Designing an antibody Fv against FeoA1

Target, FeoA1 from Rhodospirillales: MTHQELDGIVTLADLLPSQEAEIVRIETDDTVFKRRMQSLGVVLGTRVSLHRSAPLGDPRIYTLMGYSLGLRNAEARQIRVRVK

Starting Fv, numbered sequentially along its heavy (H:) and light (L:) chains: VH: QVQLPESGPRLVKPSETLSLTCSVSGEPIRKHRDLLTWIRQHPGKGLEWIGNIFGNGRPTYSPSLKTRLTISIDTSKNQFYLRLNSATAADTAVYYCARLTQEGGGDENYYHEMEVWGQGTTVTVSS VL: DIVMTQSPLSLPVTPGEPASISCRSSQSSVESLGVIIVDWYLQKPGQSPQLLIYLNSYRASGVPDRFSGSGSGTYFTLKISRVEAEDVGVYYCMQDVPFLYTFGQGTKVEIK

Structure prediction before any mutation:
Amino acid sequence: MTHQELDGIVTLADLLPSQEAEIVRIETDDTVFKRRMQSLGVVLGTRVSLHRSAPLGDPRIYTLMGYSLGLRNAEARQIRVRVK
Amino acid sequence: QVQLPESGPRLVKPSETLSLTCSVSGEPIRKHRDLLTWIRQHPGKGLEWIGNIFGNGRPTYSPSLKTRLTISIDTSKNQFYLRLNSATAADTAVYYCARLTQEGGGDENYYHEMEVWGQGTTVTVSS
Amino acid sequence: DIVMTQSPLSLPVTPGEPASISCRSSQSSVESLGVIIVDWYLQKPGQSPQLLIYLNSYRASGVPDRFSGSGSGTYFTLKISRVEAEDVGVYYCMQDVPFLYTFGQGTKVEIK
């Protein structure tokens, strides 16, 4: 059981197509990755949605702040979101 | 198999509202997996995107048309609609509806995009 | 407002020869923030459009492998390695600017 599911918190990789969410936090020990994501607008409160997926579902293209950001599923699993 | 017949009046008078229905047959409209689209093609011209609506009812509109445009959905009837107010002769075109969906297969999260188009319906705006 | 510019607008071809169609987006390339997404469509005479290539380079289901898409930044190309008579029609590029679509003018491919 995860407390994230009780609050509607899942990973970015768990979004369904067109589903909207807000960024909650980046859960990673990789400070380089965390800084890179933050510089791209992956910060608390940023709205995000899953826009399109490559074949086999990886990588996926997310929309945030009016642009498209491609992420591997392994990257997206480190980003917690609240589904709207 | 999925089909997207367009229907509505083929002749519209200037200043009136152009109204079209796209009926989705064969499969229910899926709230998150389906993006439903209107596209038109003026006589002898290329394709022009009009707008979209997600299966969850959230529309997006072409900036050039948005002041006159409403796209809506009725999932209980498995239909989505185009309404274009204040029609002029410049709105004469073949109107298509289309559906983009992502399909998965088997036990894995295997996705590929599927796109289905209606056959198109000609709408003429004339006195 | 984004404009997709196709070249050439008319492309007479001989069956068995290669063909190439280019498309340029007026959107400034997102060098550090994102990607430009281009899909390619074919409208055969008297038919509805059909998807050929999506997400810049993936072939849609049932599309023969003689069709390929490539490109990056603001410049994108559709190639047909060996044109067949059934490939005639108007080819469109389309940019997907998350939920806003913009078609190019079309490239008419016909047998000369």
């Amino acid at each position: 059981m995860t407390h994230q599911e009780l609050d509607g918190i899942v990973t970015l990789a768990d979004l369904l197509p067109s589903q909207e969410a807000e960024i909650v936090r980046i859960e990673t020990d990789d400070t380089v990755f965390k800084r890179r994501m933050q510089s791209l607008g992956v910060v608390l409160g940023t709205r995000v949605s899953l826009h399109r997926s490559a074949p086999l579902g990886d990588p996926r293209i997310y929309t945030l702040m009016g642009y498209s950001l491609g992420l591997r599923n392994a990257e997206a699993r480190q980003i917690r979101v609240r589904v709207k | 198999q999925v089909q997207l017949p367009e229907s509505g009046p083929r002749l519209v008078k200037p200043s009136e509202t152009l109204s079209l229905t796209c009926s989705v047959s064969g499969e229910p409209i899926r709230k998150h997996r389906d993006l439903l689209t209107w596209i038109r093609q003026h006589p002898g011209k290329g394709l022009e995107w009009i707008g979209n609506i997600f299966g969850n009812g959230r529309p997006t509109y072409s900036p050039s048309l948005k002041t006159r445009l409403t796209i809506s959905i009725d999932t209980s009837k498995n239909q989505f609609y185009l309404r274009l107010n204040s029609a002029t002769a410049a709105d004469t075109a073949v109107y298509y509806c289309a559906r983009l969906t992502q399909e998965g297969g088997g036990d894995e999260n295997y996705y590929h995009e599927m796109e289905v188009w209606g056959q198109g319906t000609t709408v003429t705006v004339s006195s | 407002d984004i404009v997709m510019t196709q070249s050439p607008l008319s492309l007479p071809v001989t069956p068995g020869e290669p063909a190439s169609i280019s498309c340029r987006s007026s959107q400034s390339s997102v060098e550090s923030l994102g990607v430009i997404i281009v899909d390619w469509y074919l409208q055969k005479p008297g038919q509805s459009p059909q998807l050929l290539i999506y997400l810049n380079s993936y072939r849609a289901s049932g599309v023969p492998d003689r069709f390929s898409g490539s490109g990056s930044g603001t410049y994108f190309t559709l190639k047909i390695s060996r044109v067949e008579a059934e490939d005639v029609g108007v080819y469109y590029c389309m940019q997907d600017v998350p939920f806003l679509y913009t078609f190019g003018q079309g490239t008419k491919v016909e047998i000369k």

All structures and binding effects here are computed predictions that only experiments could confirm.

1. What does L:D39Q + L:Y58M + L:D96E do to the starting sequence? Result: Predicted affinity falls sharply. In the parent sequence, L:Asp39 and L:Asp96 form salt bridges with target Arg52, L:Asp96 hydrogen-bonds to target His51, and L:Tyr58 rests on target Ala54 and Pro55. The mutant cannot be placed reliably on the target. Disturbed charge pairing is a plausible cause, but no swap is tested alone.

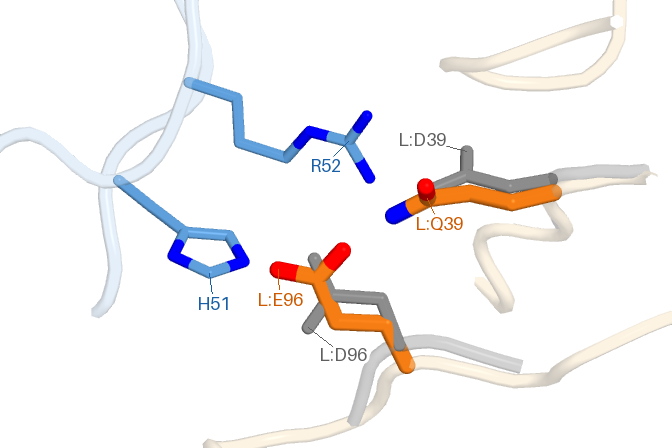
L:D96E + L:D39Q overlaid on the parent pose near target His51 and Arg52, with old side chains gray, new ones orange and target residues blue. These views use one predicted model apiece and draw its polar contacts as dashes; the text counts only contacts that most of the models share.

2. How does L:Y54W + L:Y58L fare? Result: This is a far poorer predicted binder, with no dependable binding position. Framework residue L:Tyr54 only grazes target Arg52 and Pro55, while L:Tyr58 covers target Ala54 and Pro55. Enlarging one ring and removing the other may spoil the fit against this target loop.

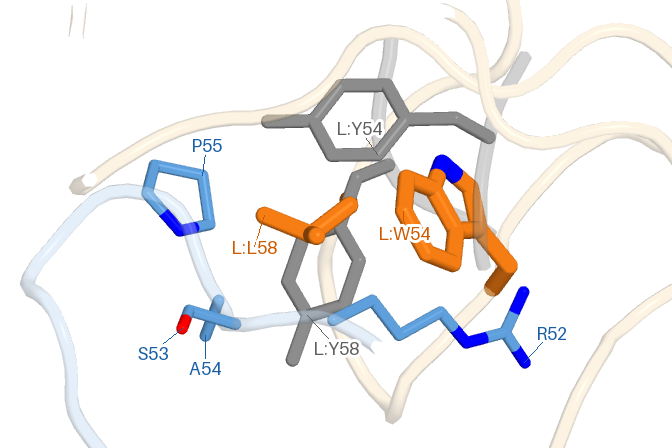
L:Y54W + L:Y58L beside target Arg52, Ser53, Ala54 and Pro55.

3. What follows from L:D96N + L:F99P? Result: Predicted affinity falls steeply, and the pose becomes uncertain. Both original residues lie against target His51. Asparagine keeps the size of L:Asp96 but lacks the charge that pairs with target Arg52, while proline removes an aromatic ring and may bend CDR-L3.

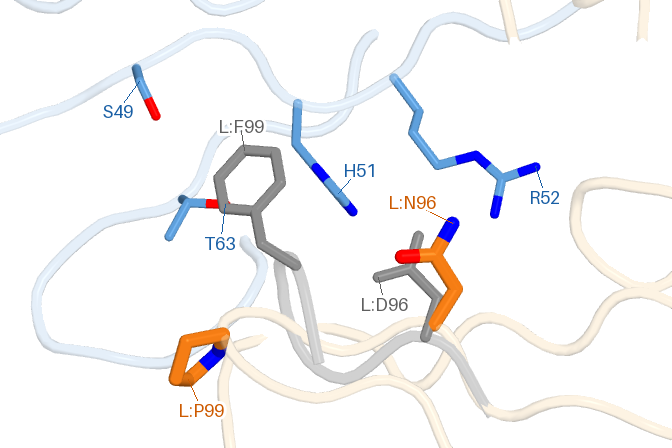
L:D96N + L:F99P overlaid on the parent pose near target His51, Arg52 and Thr63.

4. What about H:H32W + H:Q102T? Result: The mutant is a much poorer predicted binder and cannot be positioned with confidence. H:His32 sits against target Leu16 and Gln19, with a backbone hydrogen bond to target Ser18, whereas H:Gln102 only skims the surface. Tryptophan may be too bulky here, though the threonine could also matter.

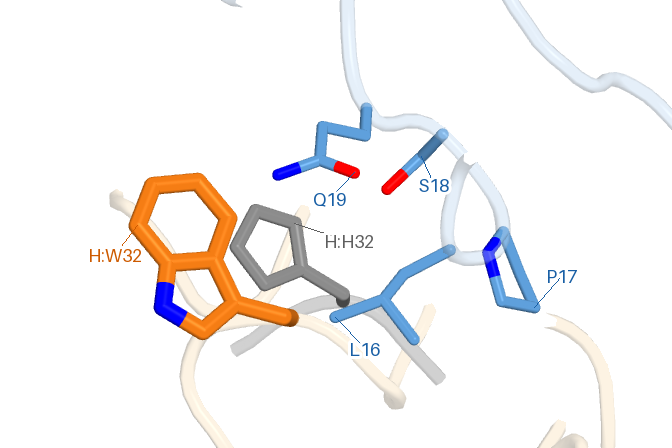
H:H32W overlaid on the parent pose beside target Leu16 through Gln19.

5. How does H:Y110W + L:D39N compare with the parent sequence? Result: Predicted affinity falls a long way. H:Tyr110 leans on target Leu56, and L:Asp39 pairs with target Arg52. No clear pose emerges, so either the larger ring or the lost charge could be responsible.

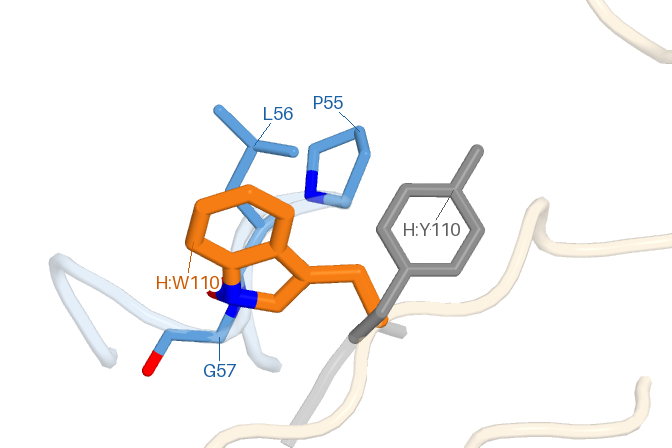
H:Y110W beside target Pro55, Leu56 and Gly57.

6. What is the effect of H:R58N + L:D96Y? Result: It gives a far poorer predicted binder with no settled pose, and the starting Fv remains the parent sequence. Neutral side chains cannot keep the salt bridges from H:Arg58 to target Glu20 and from L:Asp96 to target Arg52. Tyrosine may also crowd target His51.

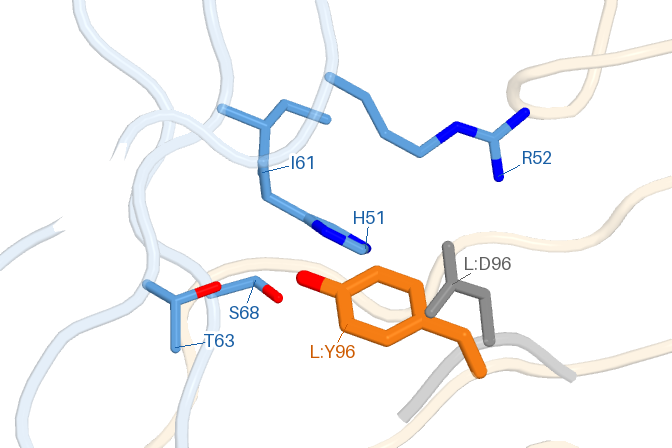
L:D96Y overlaid on the parent pose near target His51, Arg52, Ile61 and Thr63.

7. What happens with L:E31D + L:G34I? Result: Predicted affinity rises, and this mutant becomes the parent sequence. L:Glu31 has no lasting contact, but the shorter L:Asp31 forms a salt bridge with target Arg36 and touches target Leu40. L:Ile34 lays a hydrophobic side chain against target Tyr67, which glycine only brushes. Between them, L:Ser32 gains a hydrogen bond to target Arg36, and L:Leu33 now meets target Arg36 and Leu69. Together the swaps appear to seat CDR-L1 more snugly.

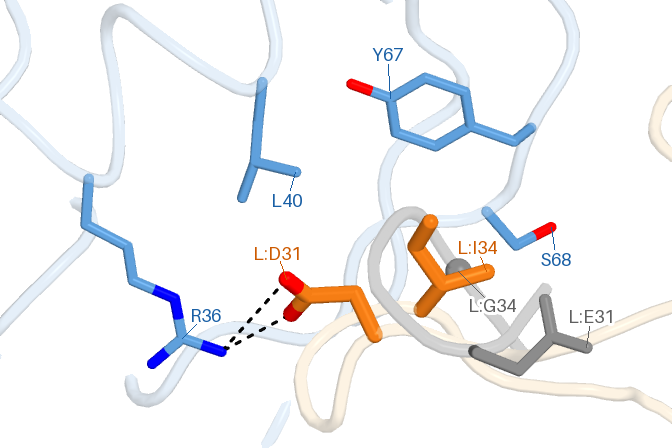
L:E31D + L:G34I with target Arg36, Leu40, Tyr67 and Ser68.

8. What does H:E103D + H:H112V do? Result: The mutant is a better predicted binder and is carried forward as the parent sequence. Neither CDR-H3 position holds a steady target contact before or after the swaps. Elsewhere, L:Ile34 reaches target Leu40, while H:Tyr111, L:Leu33 and L:Pro98 lose their packing against target Pro55, Leu69 and Tyr67, respectively. These contacts do not explain the gain.

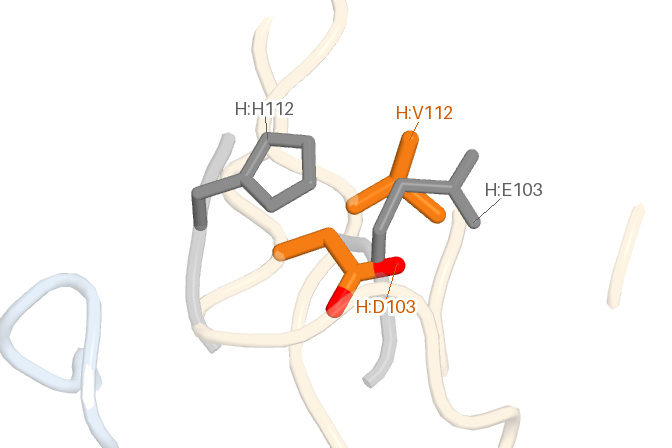
H:E103D + H:H112V with the old binder overlaid on the new pose and no target residue close enough to draw.

9. How does L:D31P + L:D39Q + L:D96F turn out? Result: Predicted affinity falls drastically, and no reliable pose is found. Each swap removes an aspartate that pairs with a target arginine: Arg36 for L:Asp31, and Arg52 for the others. The loss of complementary charge probably contributes, although the new side-chain shapes may do so too.

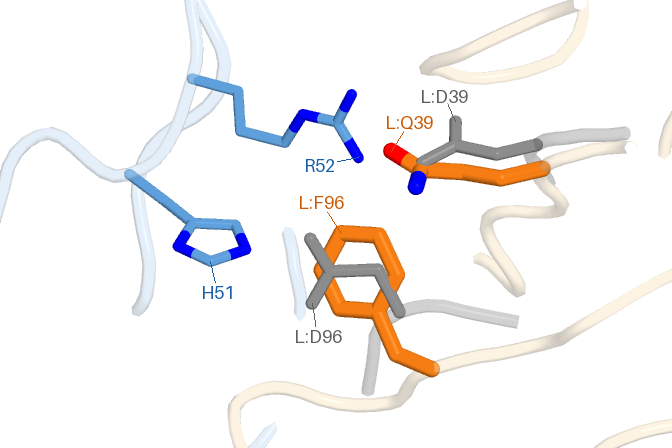
L:D96F + L:D39Q overlaid on the parent pose near target His51 and Arg52.

10. What comes of L:D39N + L:L55H? Result: This is a much poorer predicted binder. L:Asn39 loses the salt bridge to target Arg52, and where L:Leu55 lies against that arginine, histidine meets target Ala54 and Pro55 instead. The pose shifts, parting L:Ile34 from target Leu40, L:Tyr58 from target Ala54 and L:Phe99 from target His51. Holding target Arg52 may therefore help align the wider interface.

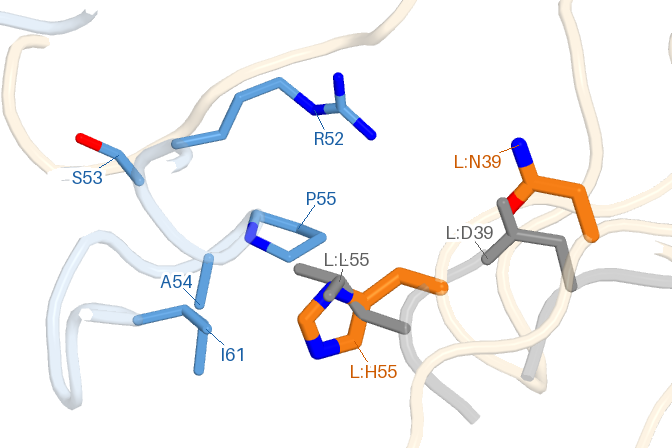
L:D39N + L:L55H with target Arg52, Ala54, Pro55 and Ile61.

11. What about H:Y111F + L:I34V + L:D39G? Result: Predicted affinity falls heavily. H:Tyr111 rests on target Pro17 in the parent sequence, whereas phenylalanine merely grazes target Pro55. The smaller L:Val34 keeps target Tyr67 but loses Leu40, and L:Gly39 cannot pair with target Arg52. The binder shifts, also separating L:Ile37 from target Arg52 and L:Tyr58 from target Ala54. The missing aspartate is again a suspect, though it is not isolated.

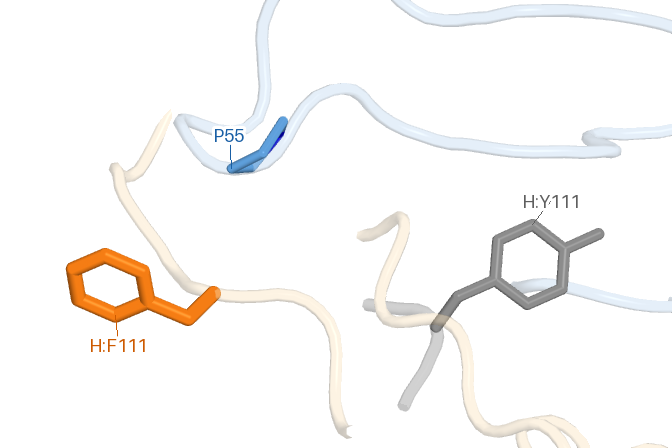
H:Y111F near target Pro55, with the old binder overlaid on the new pose.

12. How does L:V30L + L:L33F + L:V97S fare? Result: Predicted affinity rises, making this the new parent sequence. L:Leu33 touches target Arg36 and Leu40. Phenylalanine keeps these contacts and the backbone hydrogen bond to target Gly70, and also reaches target Phe33, Met37 and Leu71. Neither L:30 nor L:97 makes steady contact before or after, so fuller occupation of this hydrophobic patch is the likeliest explanation, though the swaps are only tested together.

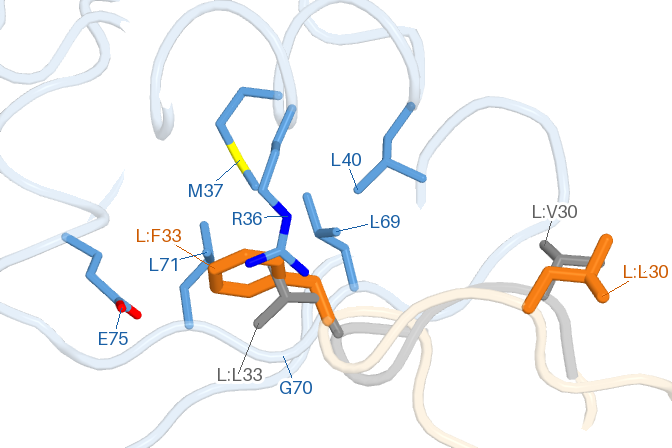
L:L33F + L:V30L with target Arg36, Met37, Leu40, Gly70 and Leu71.

13. What is the effect of H:R58K + H:G105D + H:E108R? Result: Predicted affinity is about the same, and the parent sequence stays. H:Lys58 preserves the positive charge and the salt bridge to target Glu20. H:Gly105 only brushes target Arg60, and neither new CDR-H3 side chain engages the target, so little changes at the interface.

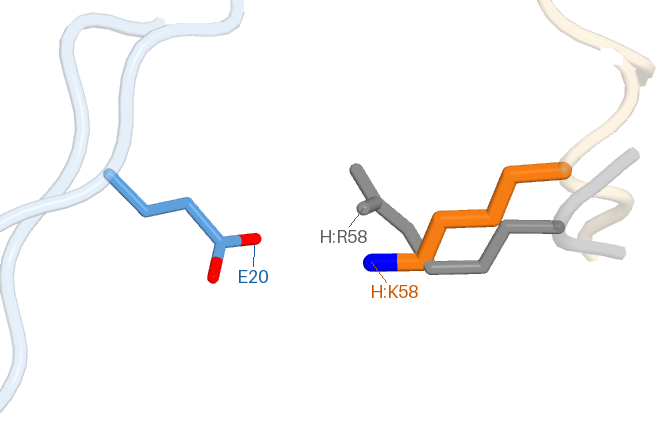
H:R58K beside target Glu20.

14. What happens with H:G105D + L:F99G? Result: The mutant is a comparable predicted binder and is not kept. H:Asp105 again finds no partner, and removing the L:Phe99 ring leaves only a faint contact with target His51. L:Pro98 now rests against that histidine and H:Gln102 hydrogen-bonds to the backbone of target Ser53, which may compensate.

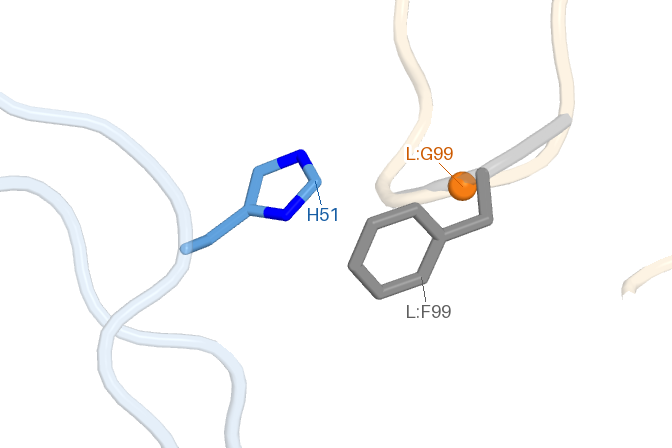
L:F99G beside target His51.

15. How does L:F33I + L:F99Y compare? Result: It is a poorer predicted binder. L:Ile33 retains the backbone hydrogen bond to target Gly70 and contact with target Arg36, Met37 and Leu71, but loses target Phe33 and Leu40. L:Tyr99 still lies against target His51, now joined by L:Pro98. Reduced packing at L:33 seems the likelier cause, without ruling out the tyrosine.

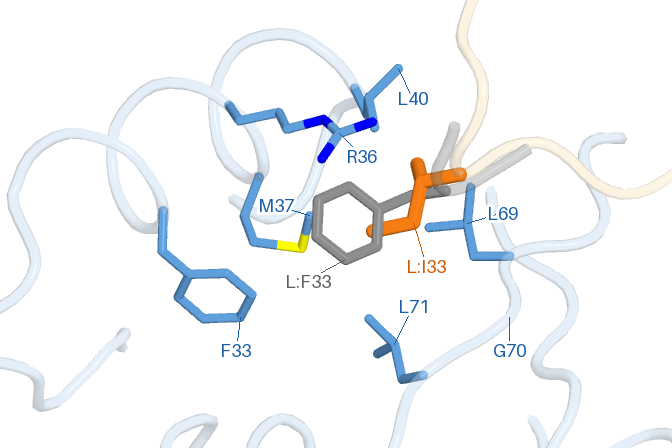
L:F33I with target Phe33, Arg36, Met37, Leu40 and Leu71.

16. What does H:R58K + H:G104R do? Result: Predicted affinity is essentially unchanged, and the parent sequence is retained. This time H:Lys58 loses the salt bridge to target Glu20, suggesting that the pairing is dispensable. H:Gly104 just skims target Ser53, and arginine there finds no steady partner. Elsewhere, L:Pro98 gains contact with target His51.

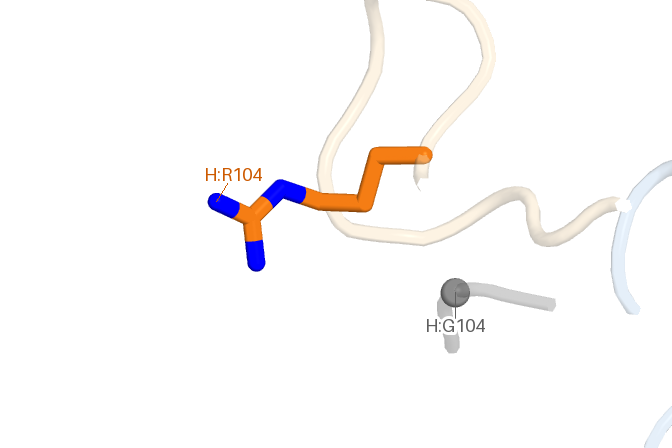
H:G104R with the old binder overlaid on the new pose and no target residue close enough to draw.

The best design overall is mutant 12, which carries H:E103D + H:H112V + L:V30L + L:E31D + L:L33F + L:G34I + L:V97S. It is a far better predicted binder than the start, and its interface is modelled with moderate confidence.

Final sequence: VH: QVQLPESGPRLVKPSETLSLTCSVSGEPIRKHRDLLTWIRQHPGKGLEWIGNIFGNGRPTYSPSLKTRLTISIDTSKNQFYLRLNSATAADTAVYYCARLTQDGGGDENYYVEMEVWGQGTTVTVSS VL: DIVMTQSPLSLPVTPGEPASISCRSSQSSLDSFIVIIVDWYLQKPGQSPQLLIYLNSYRASGVPDRFSGSGSGTYFTLKISRVEAEDVGVYYCMQDSPFLYTFGQGTKVEIK

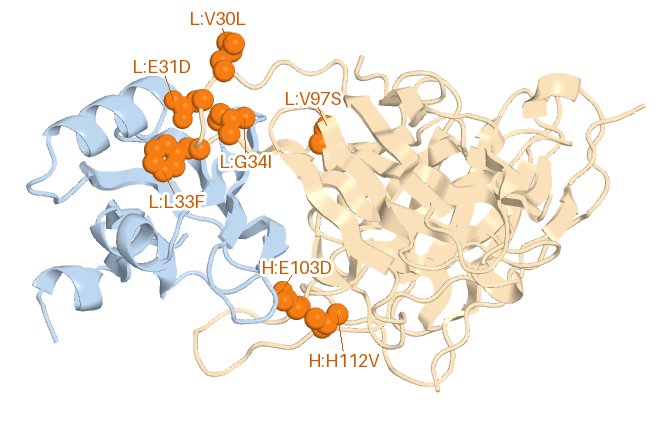
The whole final complex, with the target pale blue, the binder pale orange and side chains that differ from the start as orange spheres.

What does FeoA1 want from a binder? The predictions favor an interface carried mainly by the light chain. L:Asp39 and L:Asp96 supply negative charge to target Arg52, with hydrophobic L:Ile37 and L:Leu55 alongside, while L:Tyr54 and L:Tyr58 cover target Pro55. In CDR-L1, they favor a short acidic side chain at L:31 for target Arg36, an aromatic ring at L:33 for the patch around target Met37 and Leu71, and a branched hydrophobic residue such as isoleucine at L:34 for target Leu40 and Tyr67. Backbone hydrogen bonds from L:Phe33 and L:Val35 tie this loop to the target strand at Gly70 and Ser68.

The predictions argue most consistently against replacing L:Asp39 or L:Asp96. Every mutant that does so is a far poorer predicted binder, even with a similar side chain, although each carries other swaps. With the same caveat, they disfavor removing the rings of L:Tyr58 or L:Phe33 and placing tryptophan at H:32, H:110 or L:54. H:Arg58, L:Phe99 and the CDR-H3 positions H:104, H:105 and H:108 appear more tolerant, since some swaps there leave predicted affinity about level.